# A minibinder against ribonuclease H

The starting design was a 77-residue helical minibinder that rested its first helix against a helical face of ribonuclease H from the Rhizobium/Agrobacterium group.

Target sequence: MMESSAPHDLQLYVDGSYDPIKRIGGWGVVMLRNNVEVASRSGSIGCADSSAPELLAILEALHWLDENAPGEAATIWSDSTYTVTGCNRWRHIWRTNHWRKRAPNGKGRSRDVPNVDHWKALDTCLTRCDRIEIAWCKGHVGLPWNERADALARQAIQHATVATAVC

Starting binder: QYNFADFDVEDLIDLGRGILDADPDMFTDEEIRQLRAQLRRLTAGGPLTASDEEAVRLVREIFARYQERLERQRAAQ

Modelled complex:
Amino acid sequence: MMESSAPHDLQLYVDGSYDPIKRIGGWGVVMLRNNVEVASRSGSIGCADSSAPELLAILEALHWLDENAPGEAATIWSDSTYTVTGCNRWRHIWRTNHWRKRAPNGKGRSRDVPNVDHWKALDTCLTRCDRIEIAWCKGHVGLPWNERADALARQAIQHATVATAVC
Amino acid sequence: QYNFADFDVEDLIDLGRGILDADPDMFTDEEIRQLRAQLRRLTAGGPLTASDEEAVRLVREIFARYQERLERQRAAQ
Repeated sequence: MMESSAPHDLQLYVDGSYDPIKRIGGWGVVMLRNNVEVASRSGSIGCADSSAPELLAILEALHWLDENAPGEAATIWSDSTYTVTGCNRWRHIWRTNHWRKRAPNGKGRSRDVPNVDHWKALDTCLTRCDRIEIAWCKGHVGLPWNERADALARQAIQHATVATAVC
Repeated sequence: QYNFADFDVEDLIDLGRGILDADPDMFTDEEIRQLRAQLRRLTAGGPLTASDEEAVRLVREIFARYQERLERQRAAQ
């Protein structure tokens, strides 16, 4: 088992953004080597909630790592406690419970974990890539790379909106 | 480990919903009822009131217990 250590020189900052009126999510990823940006990615997704673009941002970060840095250790930083704790603990619980959450008070039907298909994909990738650390950073406190990932996510929403706008 | 003093209301709601959905067995039924009630209050929106500040404090206490219990569970293995 890999022990916790100093941050790796390969770091990725992820963020998602959601426009509930337009029902469009945006995601952003910034890739750093030795604290210097070497790449960025962003995109949009039609979605019903704010969690989907956050999970997609991590999936895209993992995809980039598989393509561009196979076998390298890295830290992925997210400002979502749900996403970080989900990646580090709850996916294991959900997997053993067939990706179902507990019914309230034990009554009624258990339901799929929200965004279950994203969580299944994350689980597959993270189980395969044991050299990747998922860590939390505080959002909205002036961390430059978290703010840049957020800006990429918001710009992706704006781009998708302009591209599809009608009179 | 998180420092819960750094959590704003959104961070509290985010983690709390995850605990309720994924890991409620780490708590008694009463603790779960309290967590649900306080998260519902915080989710209602609007400017924070004195009772919302109390909800924030109670949720942070529940989260501190969560981390302590996880640590004890790990140490017992």

The binder's N-terminal loop placed Tyr2 and Phe7 against the target's Thr81 and Trp136, while its Asp8 and Asp11 paired with the target's Lys138. Along the first helix, Asp14 met the target's Tyr82, and Leu15, Ile19 and Ala22 lay against its Trp90. The next loop carried Asp23 and Asp25 to the target's Arg89 and Arg102, and the third helix contributed Tyr66 and Leu70.

All structures and binding effects described here were computed and would need to be confirmed by experiment. Each candidate was built on the baseline, the best design up to that point, and compared with it.

## The rim at Arg89 and the surface around Tyr82

The first candidate changed methionine 26 to leucine and leucine 70 to valine, and computed binding went down sharply. Met26 had only grazed the target's Arg89, while Leu70 had packed against it. No reliable binding arrangement emerged, and these modest contacts did not explain so large a loss. The starting design remained the baseline.

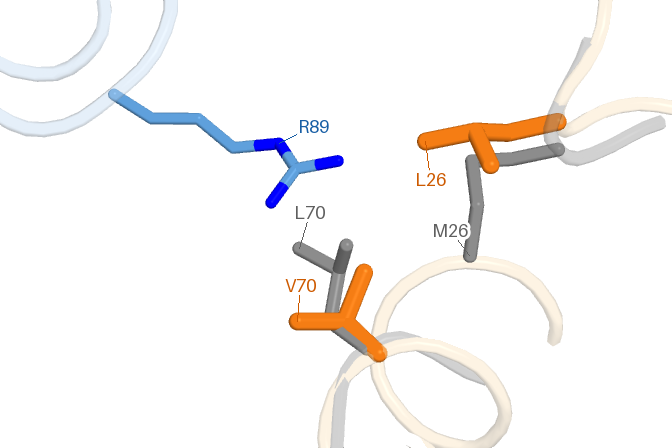
Methionine 26 to leucine and leucine 70 to valine near the target's Arg89, overlaid on the earlier pose, with old side chains gray, new ones orange and target residues blue. These views use one predicted model apiece and draw its polar contacts as dashes; the text counts only contacts that most of the models share.

With tyrosine 2 to phenylalanine and aspartate 14 to proline, predicted binding was essentially unchanged. Phe2 lacked the hydroxyl that had bonded to the target's Thr85, but kept the packing on Thr81 and Trp136 and added Val84. Pro14 still lay against the target's Tyr82, without the aspartate's hydrogen bonds to Ser80, Thr81 and Tyr82. Those bonds apparently offered little net benefit, unless opposing effects cancelled. Neither mutation was kept.

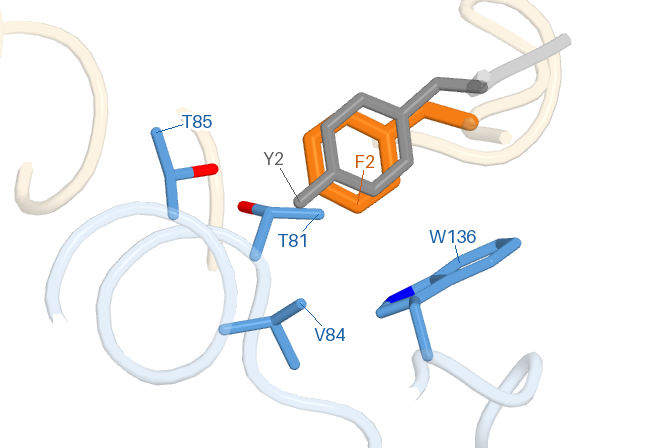
Tyrosine 2 to phenylalanine beside the target's Thr81, Val84, Thr85 and Trp136.

Aspartate 14 to methionine, combined with leucine 70 to valine, improved predicted binding. Met14 gave up the aspartate's hydrogen bonds but packed on the target's Tyr82, and Val70 maintained contact with Arg89. Elsewhere, the binder's Asp6 gained a salt bridge to Lys138, and its Asp21 a backbone hydrogen bond to Trp94. A flexible, uncharged side chain may have suited the tyrosine ring better than a carboxylate, which is costly to strip of water, though the credit could not be divided. Both mutations entered the baseline.

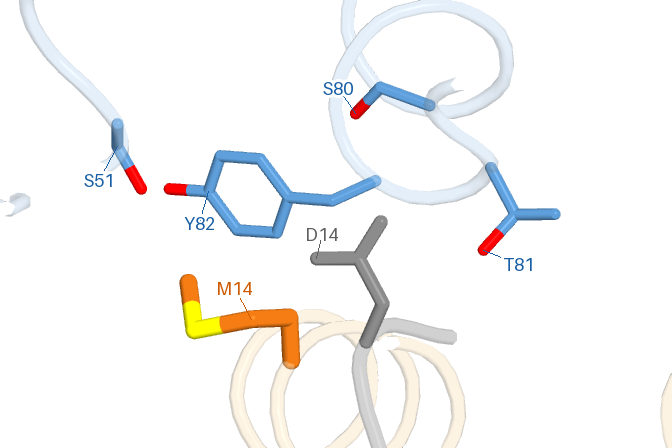
Aspartate 14 to methionine among the target's Ser51, Ser80, Thr81 and Tyr82.

Methionine 14 to valine and leucine 20 to tyrosine came next, and predicted binding was greatly reduced. Met14 had rested on the target's Tyr82, and Leu20 had scarcely reached Arg102. The candidate could not be placed with confidence. Valine's short, branched side chain might have fitted poorly, or the tyrosine might have crowded its surroundings. The pair was dropped.

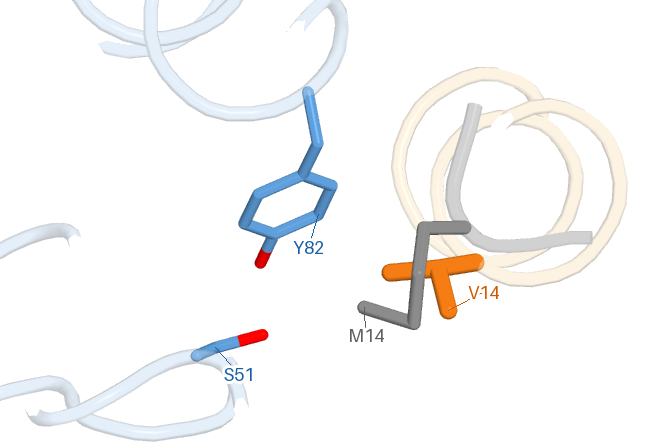
Methionine 14 to valine near the target's Ser51 and Tyr82, overlaid on the earlier pose.

## The loops at either end of the first helix

Computed binding fell steeply when tyrosine 2 to phenylalanine was paired with alanine 44 to serine. Tyr2 had packed on the target's Thr81 and Trp136 and bonded to Thr85, whereas Ala44, in the second helix, had no lasting target contact. No dependable complex was found. Since Phe2 had been tolerated in another combination, the missing hydroxyl alone was an unconvincing explanation. The baseline stood.

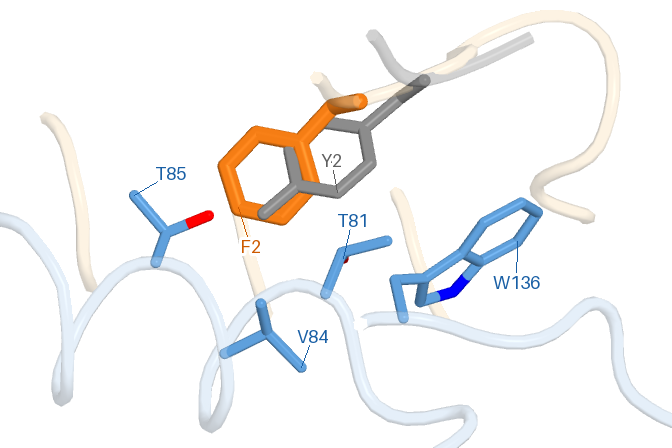
Tyrosine 2 to phenylalanine, superimposed on the earlier pose with the target's Thr81, Val84, Thr85 and Trp136.

Aspartate 23 to tyrosine, together with glutamine 73 to tryptophan, was expected to hurt badly. Asp23 had formed a salt bridge with the target's Arg89 and touched Ile93, and Gln73 had hydrogen-bonded to the same arginine. The candidate's placement was uncertain, plausibly because bulky rings had replaced the arginine's polar partners. It was set aside.

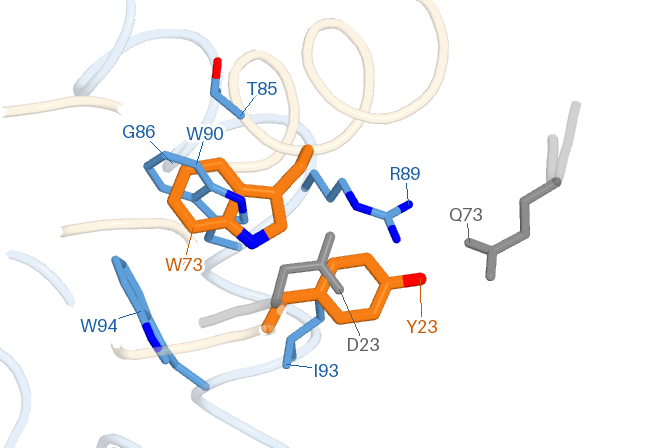
Aspartate 23 to tyrosine and glutamine 73 to tryptophan, overlaid on the earlier pose near the target's Arg89, Trp90, Ile93 and Trp94.

For aspartate 6 to tryptophan with glycine 18 to leucine, computed binding went far down. Asp6 had paired with the target's Lys138, and Gly18 had lightly brushed Tyr82, Trp90 and Trp94. No trustworthy pose resulted. Besides the lost charge, a possible cause was crowding, since a glycine can let a helix approach aromatic rings more closely than leucine allows. Neither mutation was retained.

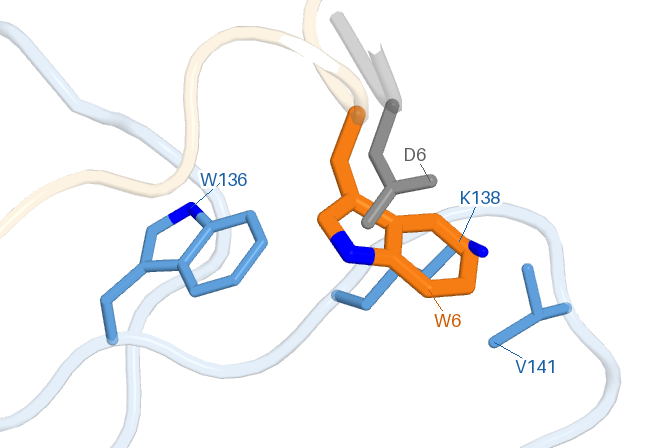
Aspartate 6 to tryptophan near the target's Trp136, Lys138 and Val141, overlaid on the earlier pose.

## The contacts with Trp136 and Trp90

Phenylalanine 7 to leucine and isoleucine 19 to tryptophan together reduced predicted binding severely. Leu7 touched the target's Thr81 but lost Trp136. Trp19 reached Arg89 as well as Trp90, yet Arg89 lost its contacts with the binder's Asp23 and Val70, and Trp90 its hydrogen bond with the binder's Tyr66. The large ring seemed to have displaced its neighbors, and the baseline was kept.

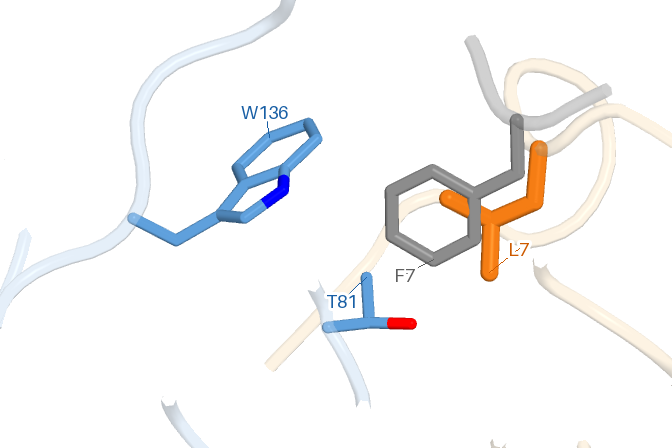
Phenylalanine 7 to leucine beside the target's Thr81 and Trp136.

When phenylalanine 7 to leucine was joined by isoleucine 19 to threonine, computed binding went down. This time Leu7 held the target's Trp136 but lost Thr81, and the smaller, polar Thr19 hardly reached Trp90. The binder's Met14 also left Tyr82, and its Asp6 traded the Lys138 salt bridge for a backbone hydrogen bond. This candidate was also dropped, though alongside Leu7, threonine cost less than tryptophan had.

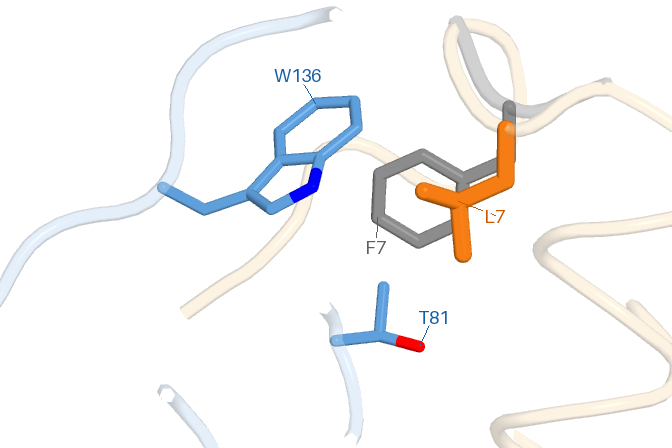
Phenylalanine 7 to leucine at the target's Thr81 and Trp136, with the old binder overlaid on the new pose.

Phenylalanine 7 to methionine with isoleucine 19 to tryptophan was expected to hurt greatly. Met7 kept only the target's Thr81, suggesting that, like leucine, it could not span the surface covered by the phenyl ring. Trp19 spread over Thr85, Arg89 and Trp90, but the binder's Tyr66 and Asp21 lost their hydrogen bonds to Trp90 and Trp94, respectively. The baseline did not change.

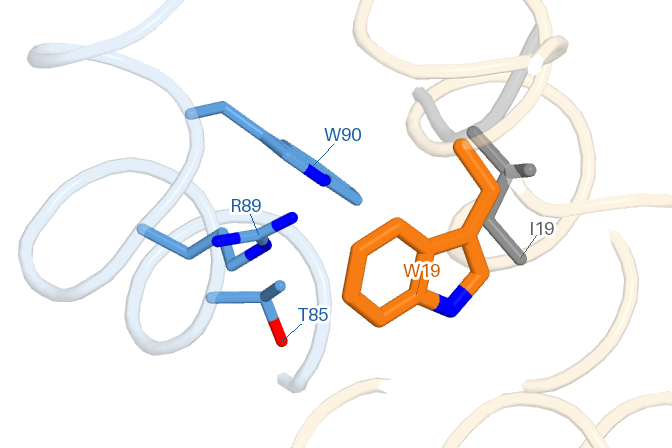
Isoleucine 19 to tryptophan against the target's Thr85, Arg89 and Trp90.

## The first helix and its acidic flanks

Predicted binding dropped heavily with aspartate 23 to glutamate and proline 24 to glutamine. The original residues had met the target's Arg89, Ile93 and Arg102, and their replacements yielded no convincing complex. Because the charge was preserved, the loop may have depended on aspartate's shorter reach or proline's rigidity. Both mutations were discarded.

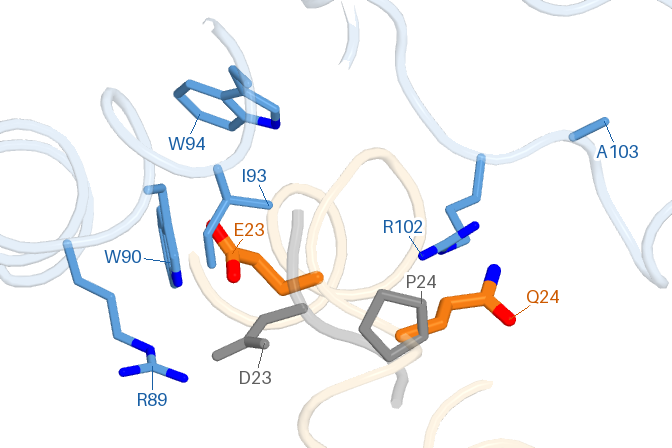
Aspartate 23 to glutamate and proline 24 to glutamine, overlaid on the earlier pose near the target's Arg89, Ile93 and Arg102.

Leucine 15 to phenylalanine, made with glutamate 31 to aspartate, sent computed binding up. Phe15 retained the packing on the target's Thr81 and Trp90 and extended it to Thr85, while the binder's Asp21 gained a backbone-to-backbone hydrogen bond with Arg102. Position 31 had no steady target contact in either form, so better filling by the ring was the likelier cause, although it was not tested alone. Both mutations were carried forward.

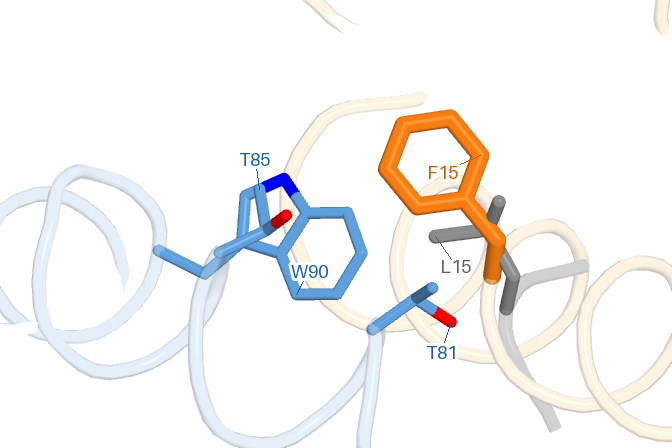
Leucine 15 to phenylalanine among the target's Thr81, Thr85 and Trp90.

Glutamate 10 to histidine with isoleucine 19 to valine was expected to help. Neither residue at position 10 held a steady target contact, and Val19 still packed on the target's Trp90. The binder's Asp11 formed a salt bridge with Lys138 as Asp6 switched to a backbone hydrogen bond, and Phe15 gained a backbone bond to Thr81. Valine, slightly smaller but still nonpolar and branched like isoleucine, may have let the helix settle, though the contacts established no cause. This became the baseline.

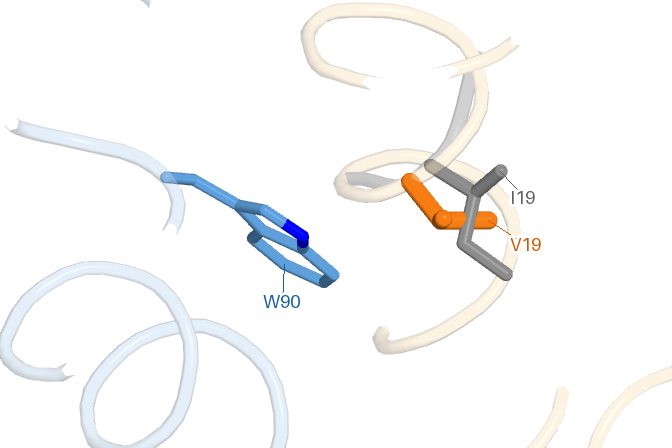
Isoleucine 19 to valine against the target's Trp90.

After methionine 14 to glutamate and valine 19 to leucine, predicted binding was much reduced. Glu14 lost the packing on the target's Tyr82 and brought a negative charge close to Asp79, a probable source of repulsion. Leu19 left Trp90 and only skimmed Thr85, and the binder's Asp21 lost its bond to Trp94. The pair was not adopted.

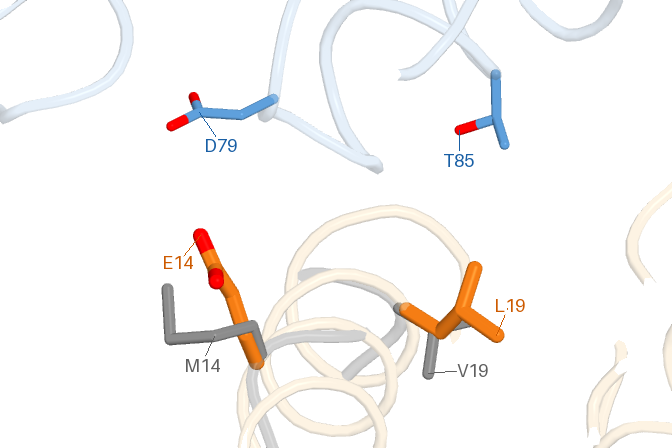
Methionine 14 to glutamate and valine 19 to leucine near the target's Asp79 and Thr85, with the old binder overlaid on the new pose.

Aspartate 8 to glutamine and aspartate 25 to proline lowered computed binding drastically. The aspartates had formed salt bridges with the target's Lys138 and Arg102, respectively, and no credible pose remained without them. Lost attraction at opposite ends of the helix was a reasonable explanation, although proline could also have distorted the loop. The baseline was retained.

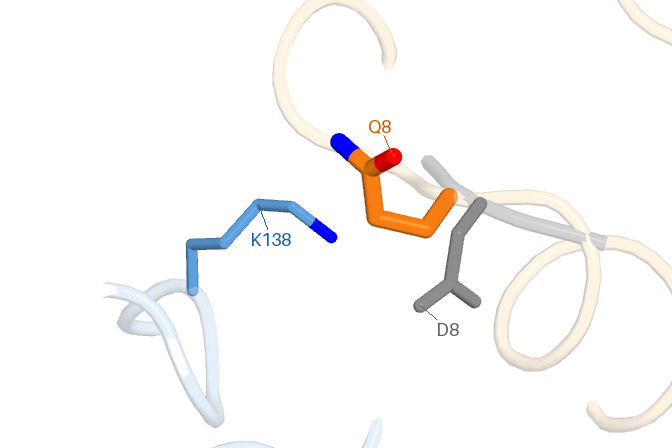
Aspartate 8 to glutamine near the target's Lys138, overlaid on the earlier pose.

## The interface as a whole

The best design carried His10, Met14, Phe15, Val19, Asp31 and Val70. Its predicted binding was greatly improved over the start, and its interface was modelled with confidence.

Final binder: QYNFADFDVHDLIMFGRGVLDADPDMFTDEDIRQLRAQLRRLTAGGPLTASDEEAVRLVREIFARYQERVERQRAAQ

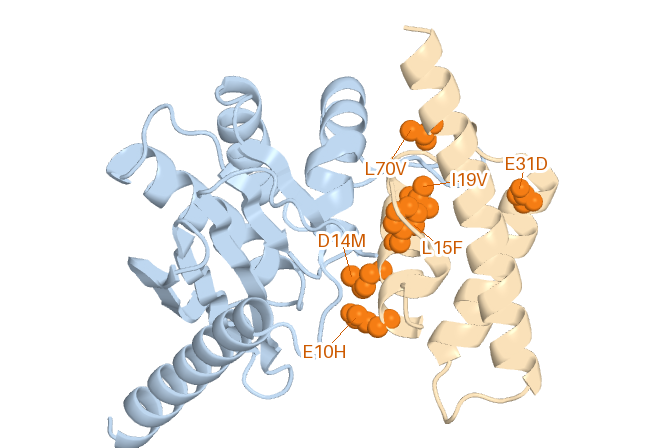
The final complex, with the target pale blue, the binder pale orange and side chains differing from the start as orange spheres.

The predictions favored a closely fitted nonpolar center with acidic flanks, although paired mutations left each individual preference an inference. At the center, they favored binder Phe7 across the target's Thr81 and Trp136, Met14 on Tyr82, Phe15 among Thr81, Thr85 and Trp90, and compact Val19 on Trp90, with Gly18 and Ala22 left small. Around it, binder Asp8 and Asp11 served the target's Lys138, Asp23 its Arg89 and Asp25 its Arg102, supported by hydrogen bonds from Tyr2, Asp21 and Tyr66.

The predictions weighed against added bulk at binder positions 18 and 19, leucine or threonine at 19, loss of the ring at 7, and glutamate at 14 near the target's Asp79. They also disfavored removing the flanking charges or reshaping the loop from Asp23 to Asp25.